The target is a bacterial protein containing a DUF2442 domain, and the sequence used here may be just one domain of it. The binder is a minibinder of 94 residues. All structures and binding effects described below are computed estimates that experiments would have to confirm.

Target sequence: MSVLLEKNGTTTAEVTMINARGILLFVGGKEYYLSYDRYPWFRNAKVSDVLDVTMPDEESLRWDAIDVDLEIDSIIHPERYPISF

Starting binder: HNNNESGEERERRPRLAELMAELANLLGIRENYQEAIIDLQEMIEEVEENQDPERDPAARAFLIELQRDLALAQRKLQEALQKIAETEAQIAAV

In silico complex, binder last:
């Protein structure tokens, strides 16, 4: 019998892919596409810094090295959060 | 004087916006896995042509890992394509 140690999967966040036009983020059991057009802080960030995401609470994401805070609701419901310039 | 905005219309407006955001998300996921598949196929070709996986255990292990990643990316792409079709059908039904 083998048991893999897991983080609490429903309360953790992970960047699963970094591509030329955006990143994929896994949070709340689902993948979300974060384009660099909408989330420009990731466009020129180091790969290791983008991979280092944490959840300070159940509603928030934090990337310490690039000083980014995002509300998870803004990722799940981008239609509710128009882009400001 | 049309006072007939129904409860269906009030629910339909937020529902359509949510479905369109879901579709945009799925299209982005599709593009990312399409790109990953191309990249993985190129890396597999490089290993097979230039690293001698039949005689080099490190090259063989890397090839196996790339092949597993390719199969996963292909499965994720197919799942995204199915969800796109389902989401498009839901949008059309709104």
């Amino acid at each position: 019998m083998s048991v893999l140690l897991e983080k609490n999967g429903t309360t953790t966040a992970e960047v699963t892919m970094i591509n030329a036009r955006g990143i994929l983020l896994f949070v709340g059991g689902k993948e979300y596409y974060l384009s660099y057009d909408r989330y420009p802080w990731f466009r020129n960030a180091k790969v290791s810094d983008v991979l280092d995401v944490t959840m300070p609470d159940e509603e928030s994401l934090r990337w310490d090295a690039i000083d980014v805070d995002l509300e998870i609701d803004s990722i799940i419901h981008p239609e509710r959060y128009p882009i400001s310039f | 004087h049309n006072n007939n905005e129904s409860g269906e219309e009030r629910e339909r407006r937020p529902r359509l916006a949510e479905l369109m955001a879901e579709l945009a998300n799925l299209l982005g996921i599709r593009e990312n896995y399409q790109e990953a598949i191309i990249d993985l196929q190129e890396m597999i070709e490089e290993v097979e042509e230039n690293q001698d996986p039949e005689r080099d255990p490190a090259a063989r292990a890397f090839l196996i890992e790339l092949q597993r990643d390719l199969a996963l990316a292909q499965r994720k792409l197919q799942e995204a394509l199915q969800k796109i079709a389902e989401t498009e059908a839901q949008i059309a039904a709104v």

The site spans the target's strand residues Met17 to Asn19, Gly22 to Leu24 and Lys30 to Tyr33, the loop residue Arg21, and a helical patch around Pro78 and Glu79. The binder lays its first helix across this surface, with its Asn25 hydrogen bonding to the backbone of the target's Glu31 and Tyr33. Each trial modifies the best design so far and is compared with it.

The first trial is E35D+K76L. Binder Glu35 grazes target Asn19 and Ala20, while Lys76, on the binder's second helix, brushes target Glu31. The pair is predicted to weaken binding greatly. Asp35 gains a hydrogen bond to target Asn19 and a salt bridge with Arg21, but Leu76 has no lasting contact, and binder Asn32 loses its backbone hydrogen bond and packing with Asn19. The new polar contacts may not repay those losses, though neither substitution can be blamed alone.

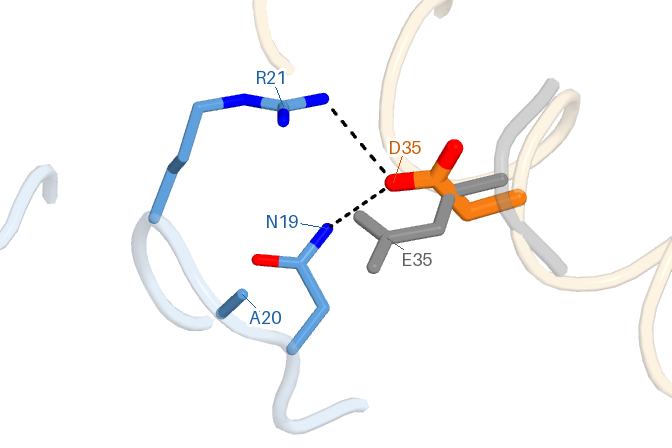
E35D beside target Asn19, Ala20 and Arg21, with the old side chain in gray, the new one in orange and target residues in blue. These views use one predicted model apiece and draw its polar contacts as dashes; the description keeps to bonds found in a majority of the models.

Next comes A17D+N32D. Binder Ala17 rests on target Glu79, and binder Asn32 hydrogen bonds to target Asn19 while packing against it, Leu24 and Tyr33. This design scores far below the start, and the prediction cannot place it reliably. One carboxylate would sit beside an acidic residue and the other against a partly hydrophobic surface, so either could be costly.

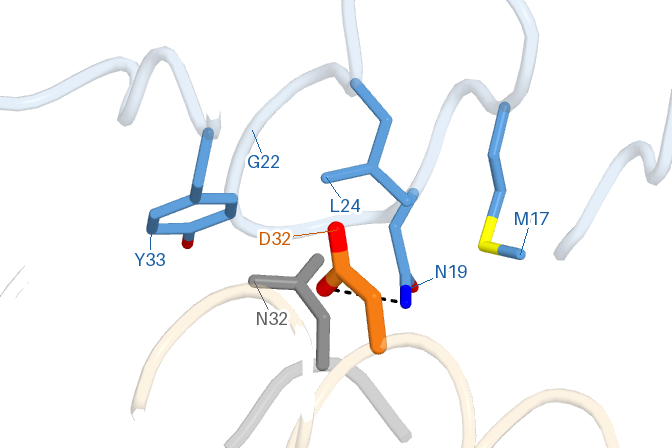
N32D with target Met17, Asn19, Gly22, Leu24 and Tyr33.

Y33L replaces the binder tyrosine that lies against target Met17, Leu24 and Glu31 and hydrogen bonds to that glutamate. Predicted binding weakens sharply, and no dependable binding arrangement emerges. Leucine keeps the hydrophobic character, but probably cannot stand in for both the broad ring and its hydroxyl.

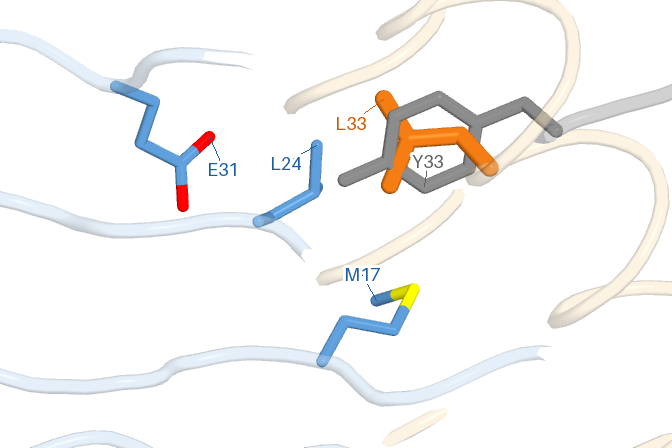
Y33L with target Met17, Leu24 and Glu31.

N32A removes the binder's amide from its place against target Asn19, Leu24 and Tyr33. The substitution is predicted to strengthen binding, and this becomes the best design so far. Ala32 makes only glancing contact with target Met17, Asn19 and Leu24, while binder Ile29 now reaches Leu24. Burying a polar amide here may have cost more than its hydrogen bonds returned.

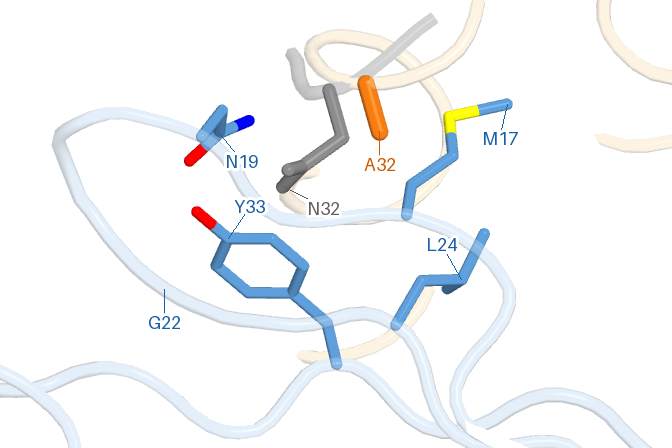
N32A with target Met17, Asn19, Gly22, Leu24 and Tyr33.

On this Ala32 background, E22Q neutralizes the binder glutamate that forms a salt bridge with target Lys30. The computed result is essentially unchanged, so Glu22 stays. Gln22 finds no consistent partner, and binder Ile29 slips off target Leu24. The salt bridge seems to add little, as is common when water competes for both charges.

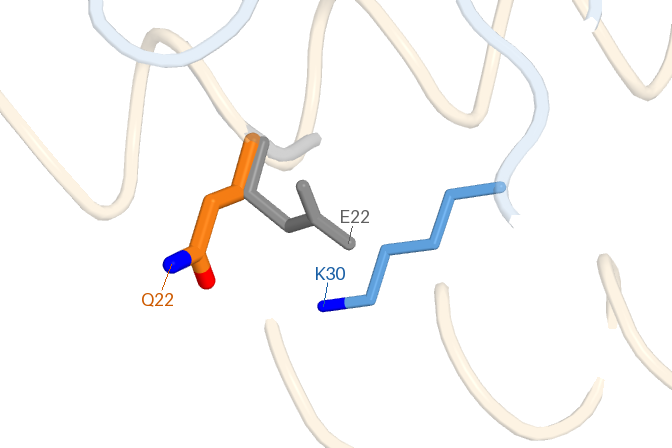
E22Q with target Lys30.

I29W enlarges the binder side chain that sits against target Leu24 and Glu31. It scores far below the best design so far, with no trustworthy placement on the target. The indole is probably too bulky for the space beneath the helix.

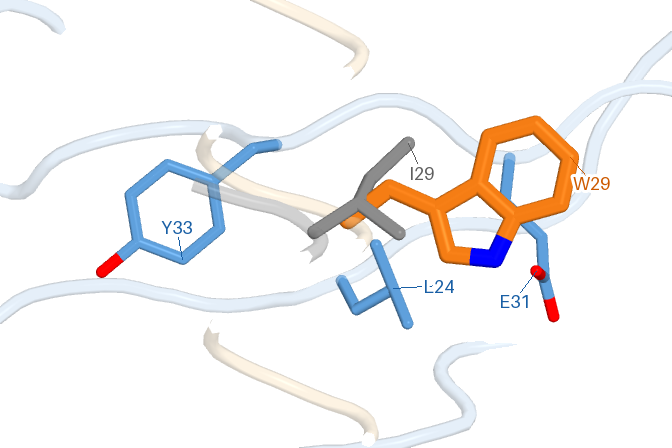
I29W with target Leu24, Glu31 and Tyr33.

In A21I+E35D, the original binder alanine touches target Pro78 and Glu79, and Glu35 at this stage forms a salt bridge with target Arg21. Together the substitutions are predicted to weaken binding. Both positions keep their partners, but binder Ala17 loses contact with target Glu79. The branched isoleucine may prop that end of the helix away, although the shorter acid could also contribute.

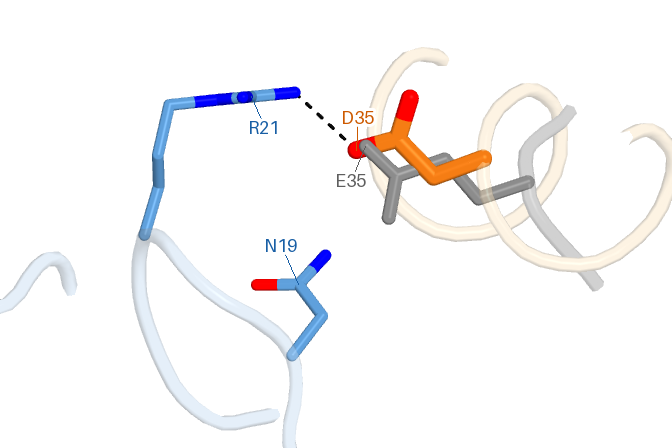
E35D with target Asn19 and Arg21.

A21H+I29R alters two binder packing residues, Ala21 on target Pro78 and Glu79, and Ile29 on target Leu24 and Glu31. The design falls far behind in predicted binding, and its position on the target is uncertain. Arginine might in principle pair with Glu31, but both replacements are larger and more polar, and they may not fit these close contacts.

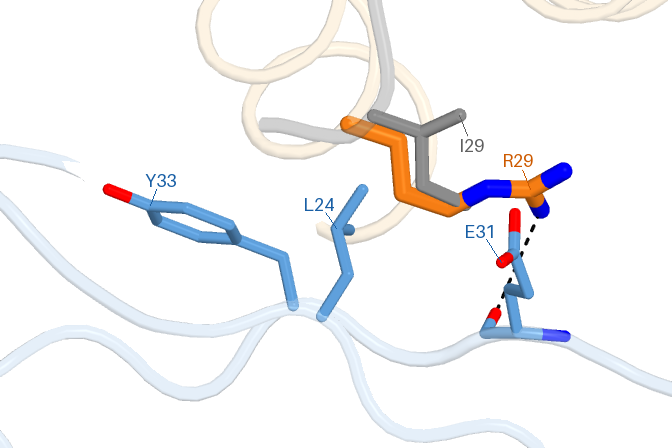
I29R with target Leu24, Glu31 and Tyr33.

The next trial is E18D+K76H. Binder Glu18 lies against target Glu79 despite their like charges, and binder Lys76 just reaches target Glu31. The variant scores below the best design so far. Asp18 only skims target His77, and His76 makes no steady contact. Any relief from repulsion may be outweighed by lost packing or by the loss of lysine's charge near Glu31.

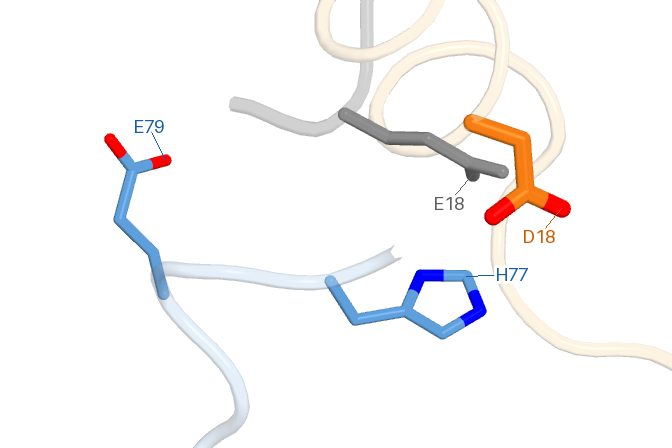
E18D with target His77 and Glu79.

A21M+Y33W enlarges binder Ala21, which meets target Pro78 and Glu79, and binder Tyr33, which covers target Met17 and Leu24 and hydrogen bonds to Glu31. A large loss of binding is predicted. Met21 lies on target His77 and Pro78, and both it and binder Ala17 are off Glu79. Trp33 retains Met17 and Leu24 but gives up Glu31. As with leucine, the missing hydroxyl is a plausible cause, though Met21 may share the responsibility.

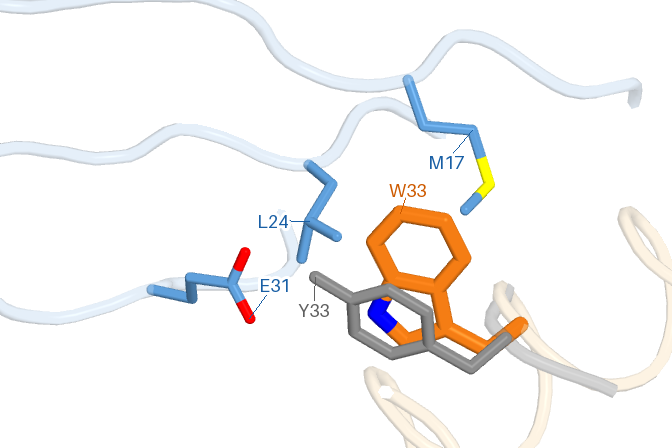
Y33W with target Met17, Leu24 and Glu31.

I29F+E35V changes the binder isoleucine on target Leu24 and Glu31 along with the glutamate paired with target Arg21. It scores far below the best design so far, and the model finds no convincing complex. The ring may crowd position 29, while valine cannot form a salt bridge and is less suited to a helix.

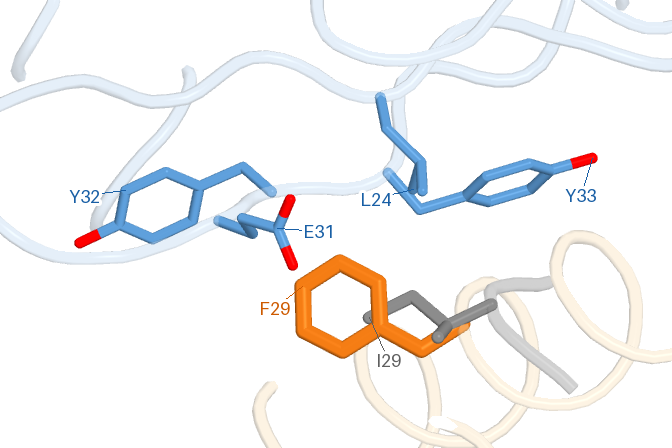
I29F with target Leu24, Glu31, Tyr32 and Tyr33.

E22A+I29F removes the binder's salt bridge to target Lys30 and again replaces the isoleucine on target Leu24 and Glu31. This pair is also predicted to weaken binding greatly, leaving the docking unresolved. Since losing the salt bridge was tolerated with glutamine, phenylalanine is the likelier cause.

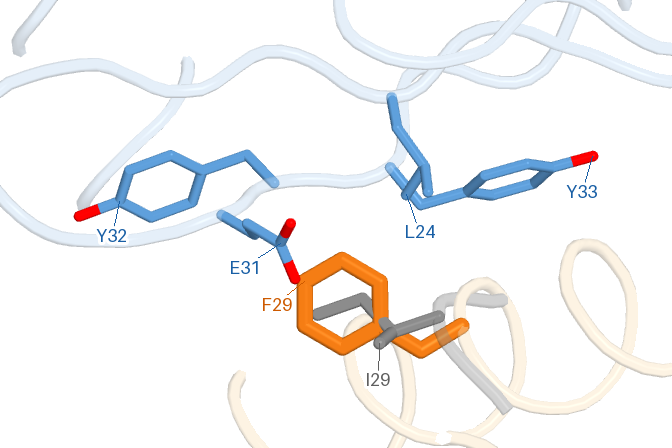
I29F with target Leu24, Glu31, Tyr32 and Tyr33.

E22S puts a small polar residue in place of the binder glutamate that pairs with target Lys30. Predicted binding holds about level, and the substitution is not kept. Ser22 has no stable contact, and binder Ile29 again leaves target Leu24. Neither lost interaction appears essential.

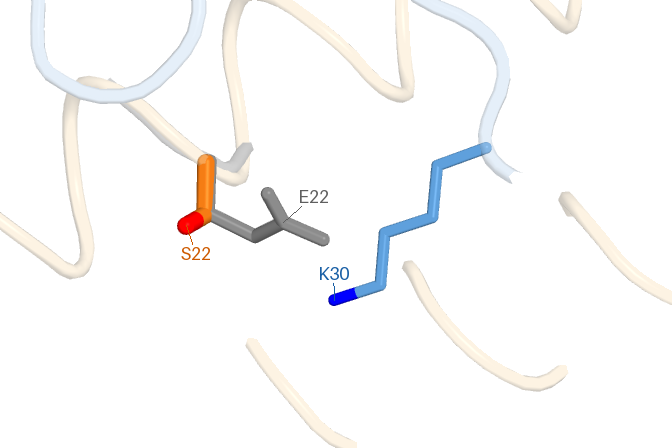
E22S with target Lys30.

I29V trims one carbon from the binder residue touching target Leu24 and Glu31. It scores about even with the best design so far, which keeps Ile29. Val29 still packs against Leu24, though no longer against Glu31. This position seems to tolerate a slightly smaller side chain much more readily than a larger one.

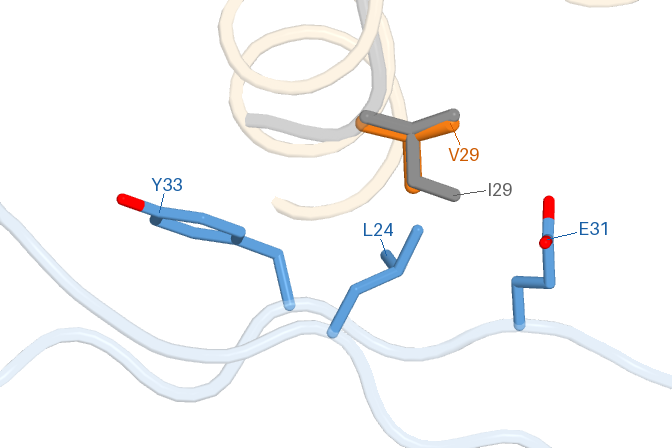
I29V with target Leu24, Glu31 and Tyr33.

In A32M+L72I, the binder alanine only lightly touches target Met17, Asn19 and Leu24, and Leu72, on the second helix, has no regular target contact. The pair is predicted to strengthen binding and becomes the best design so far. Met32 nestles against target Met17, Ile18, Asn19, Gly22, Ile23, Leu24 and Tyr33, while binder Ile29 lets go of Leu24. The flexible, nonpolar methionine probably fills a hollow that alanine left open. Ile72 remains off the interface, but an indirect contribution cannot be excluded.

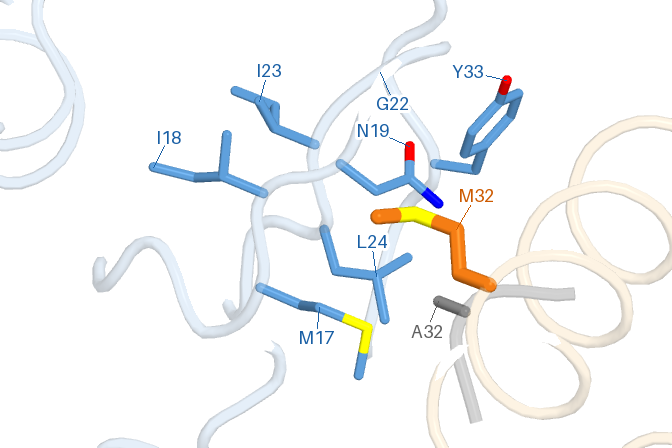
A32M with target Met17, Ile18, Asn19, Gly22, Ile23, Leu24 and Tyr33.

With both substitutions carried forward, A17L extends the binder alanine resting on target Glu79. Computed binding hardly moves, so Ala17 is retained. Leu17 touches the same glutamate and finds no new partner, which suggests that its extra bulk has little to bury against.

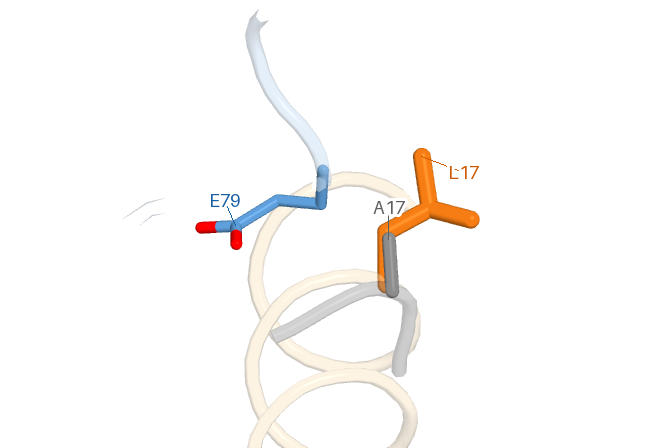
A17L with target Glu79.

The best design overall is therefore the starting binder with N32M+L72I, reached by way of alanine at position 32. It scores far above the start, and its interface is predicted with confidence.

Final binder: HNNNESGEERERRPRLAELMAELANLLGIREMYQEAIIDLQEMIEEVEENQDPERDPAARAFLIELQRDLAIAQRKLQEALQKIAETEAQIAAV

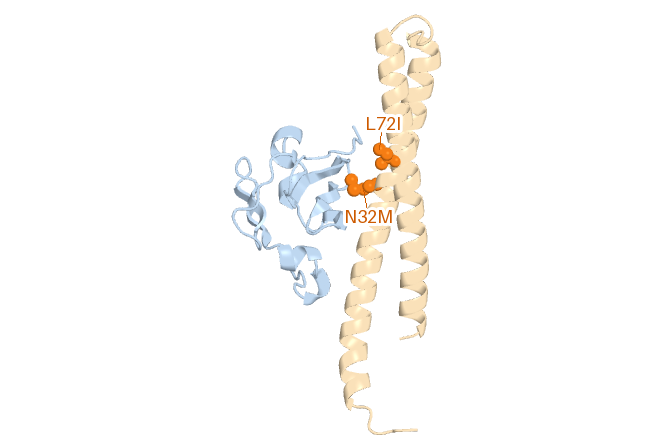
The whole final complex, with the target in pale blue, the binder in pale orange and the side chains that differ from the start as orange spheres.

For this target, the predictions favor a helix with a nonpolar center over the target's Met17 and Leu24. Binder position 32 does best with a nonpolar side chain, with methionine in the top design. Position 33 favors tyrosine, which combines packing with a hydrogen bond to target Glu31, and position 29 favors a compact isoleucine or valine. Binder Asn25 and Ala36 contact the target's strands in both the starting and final designs, but neither was varied.

Around that center, the favored design keeps a small alanine at binder position 21 against target Pro78 and Glu79, and a glutamate at 18 beside Glu79. Binder Glu31 and Glu35 form salt bridges with target Arg21. The support for positions 18, 21 and 35 comes only from paired substitutions, so it is tentative. Binder position 22 can do without its charge, and position 17 accepts leucine without predicted gain. The predictions argue against bulky residues at binder position 29 and replacing the tyrosine at 33, and less firmly against enlarging position 21 or adding acids at 17 and 32.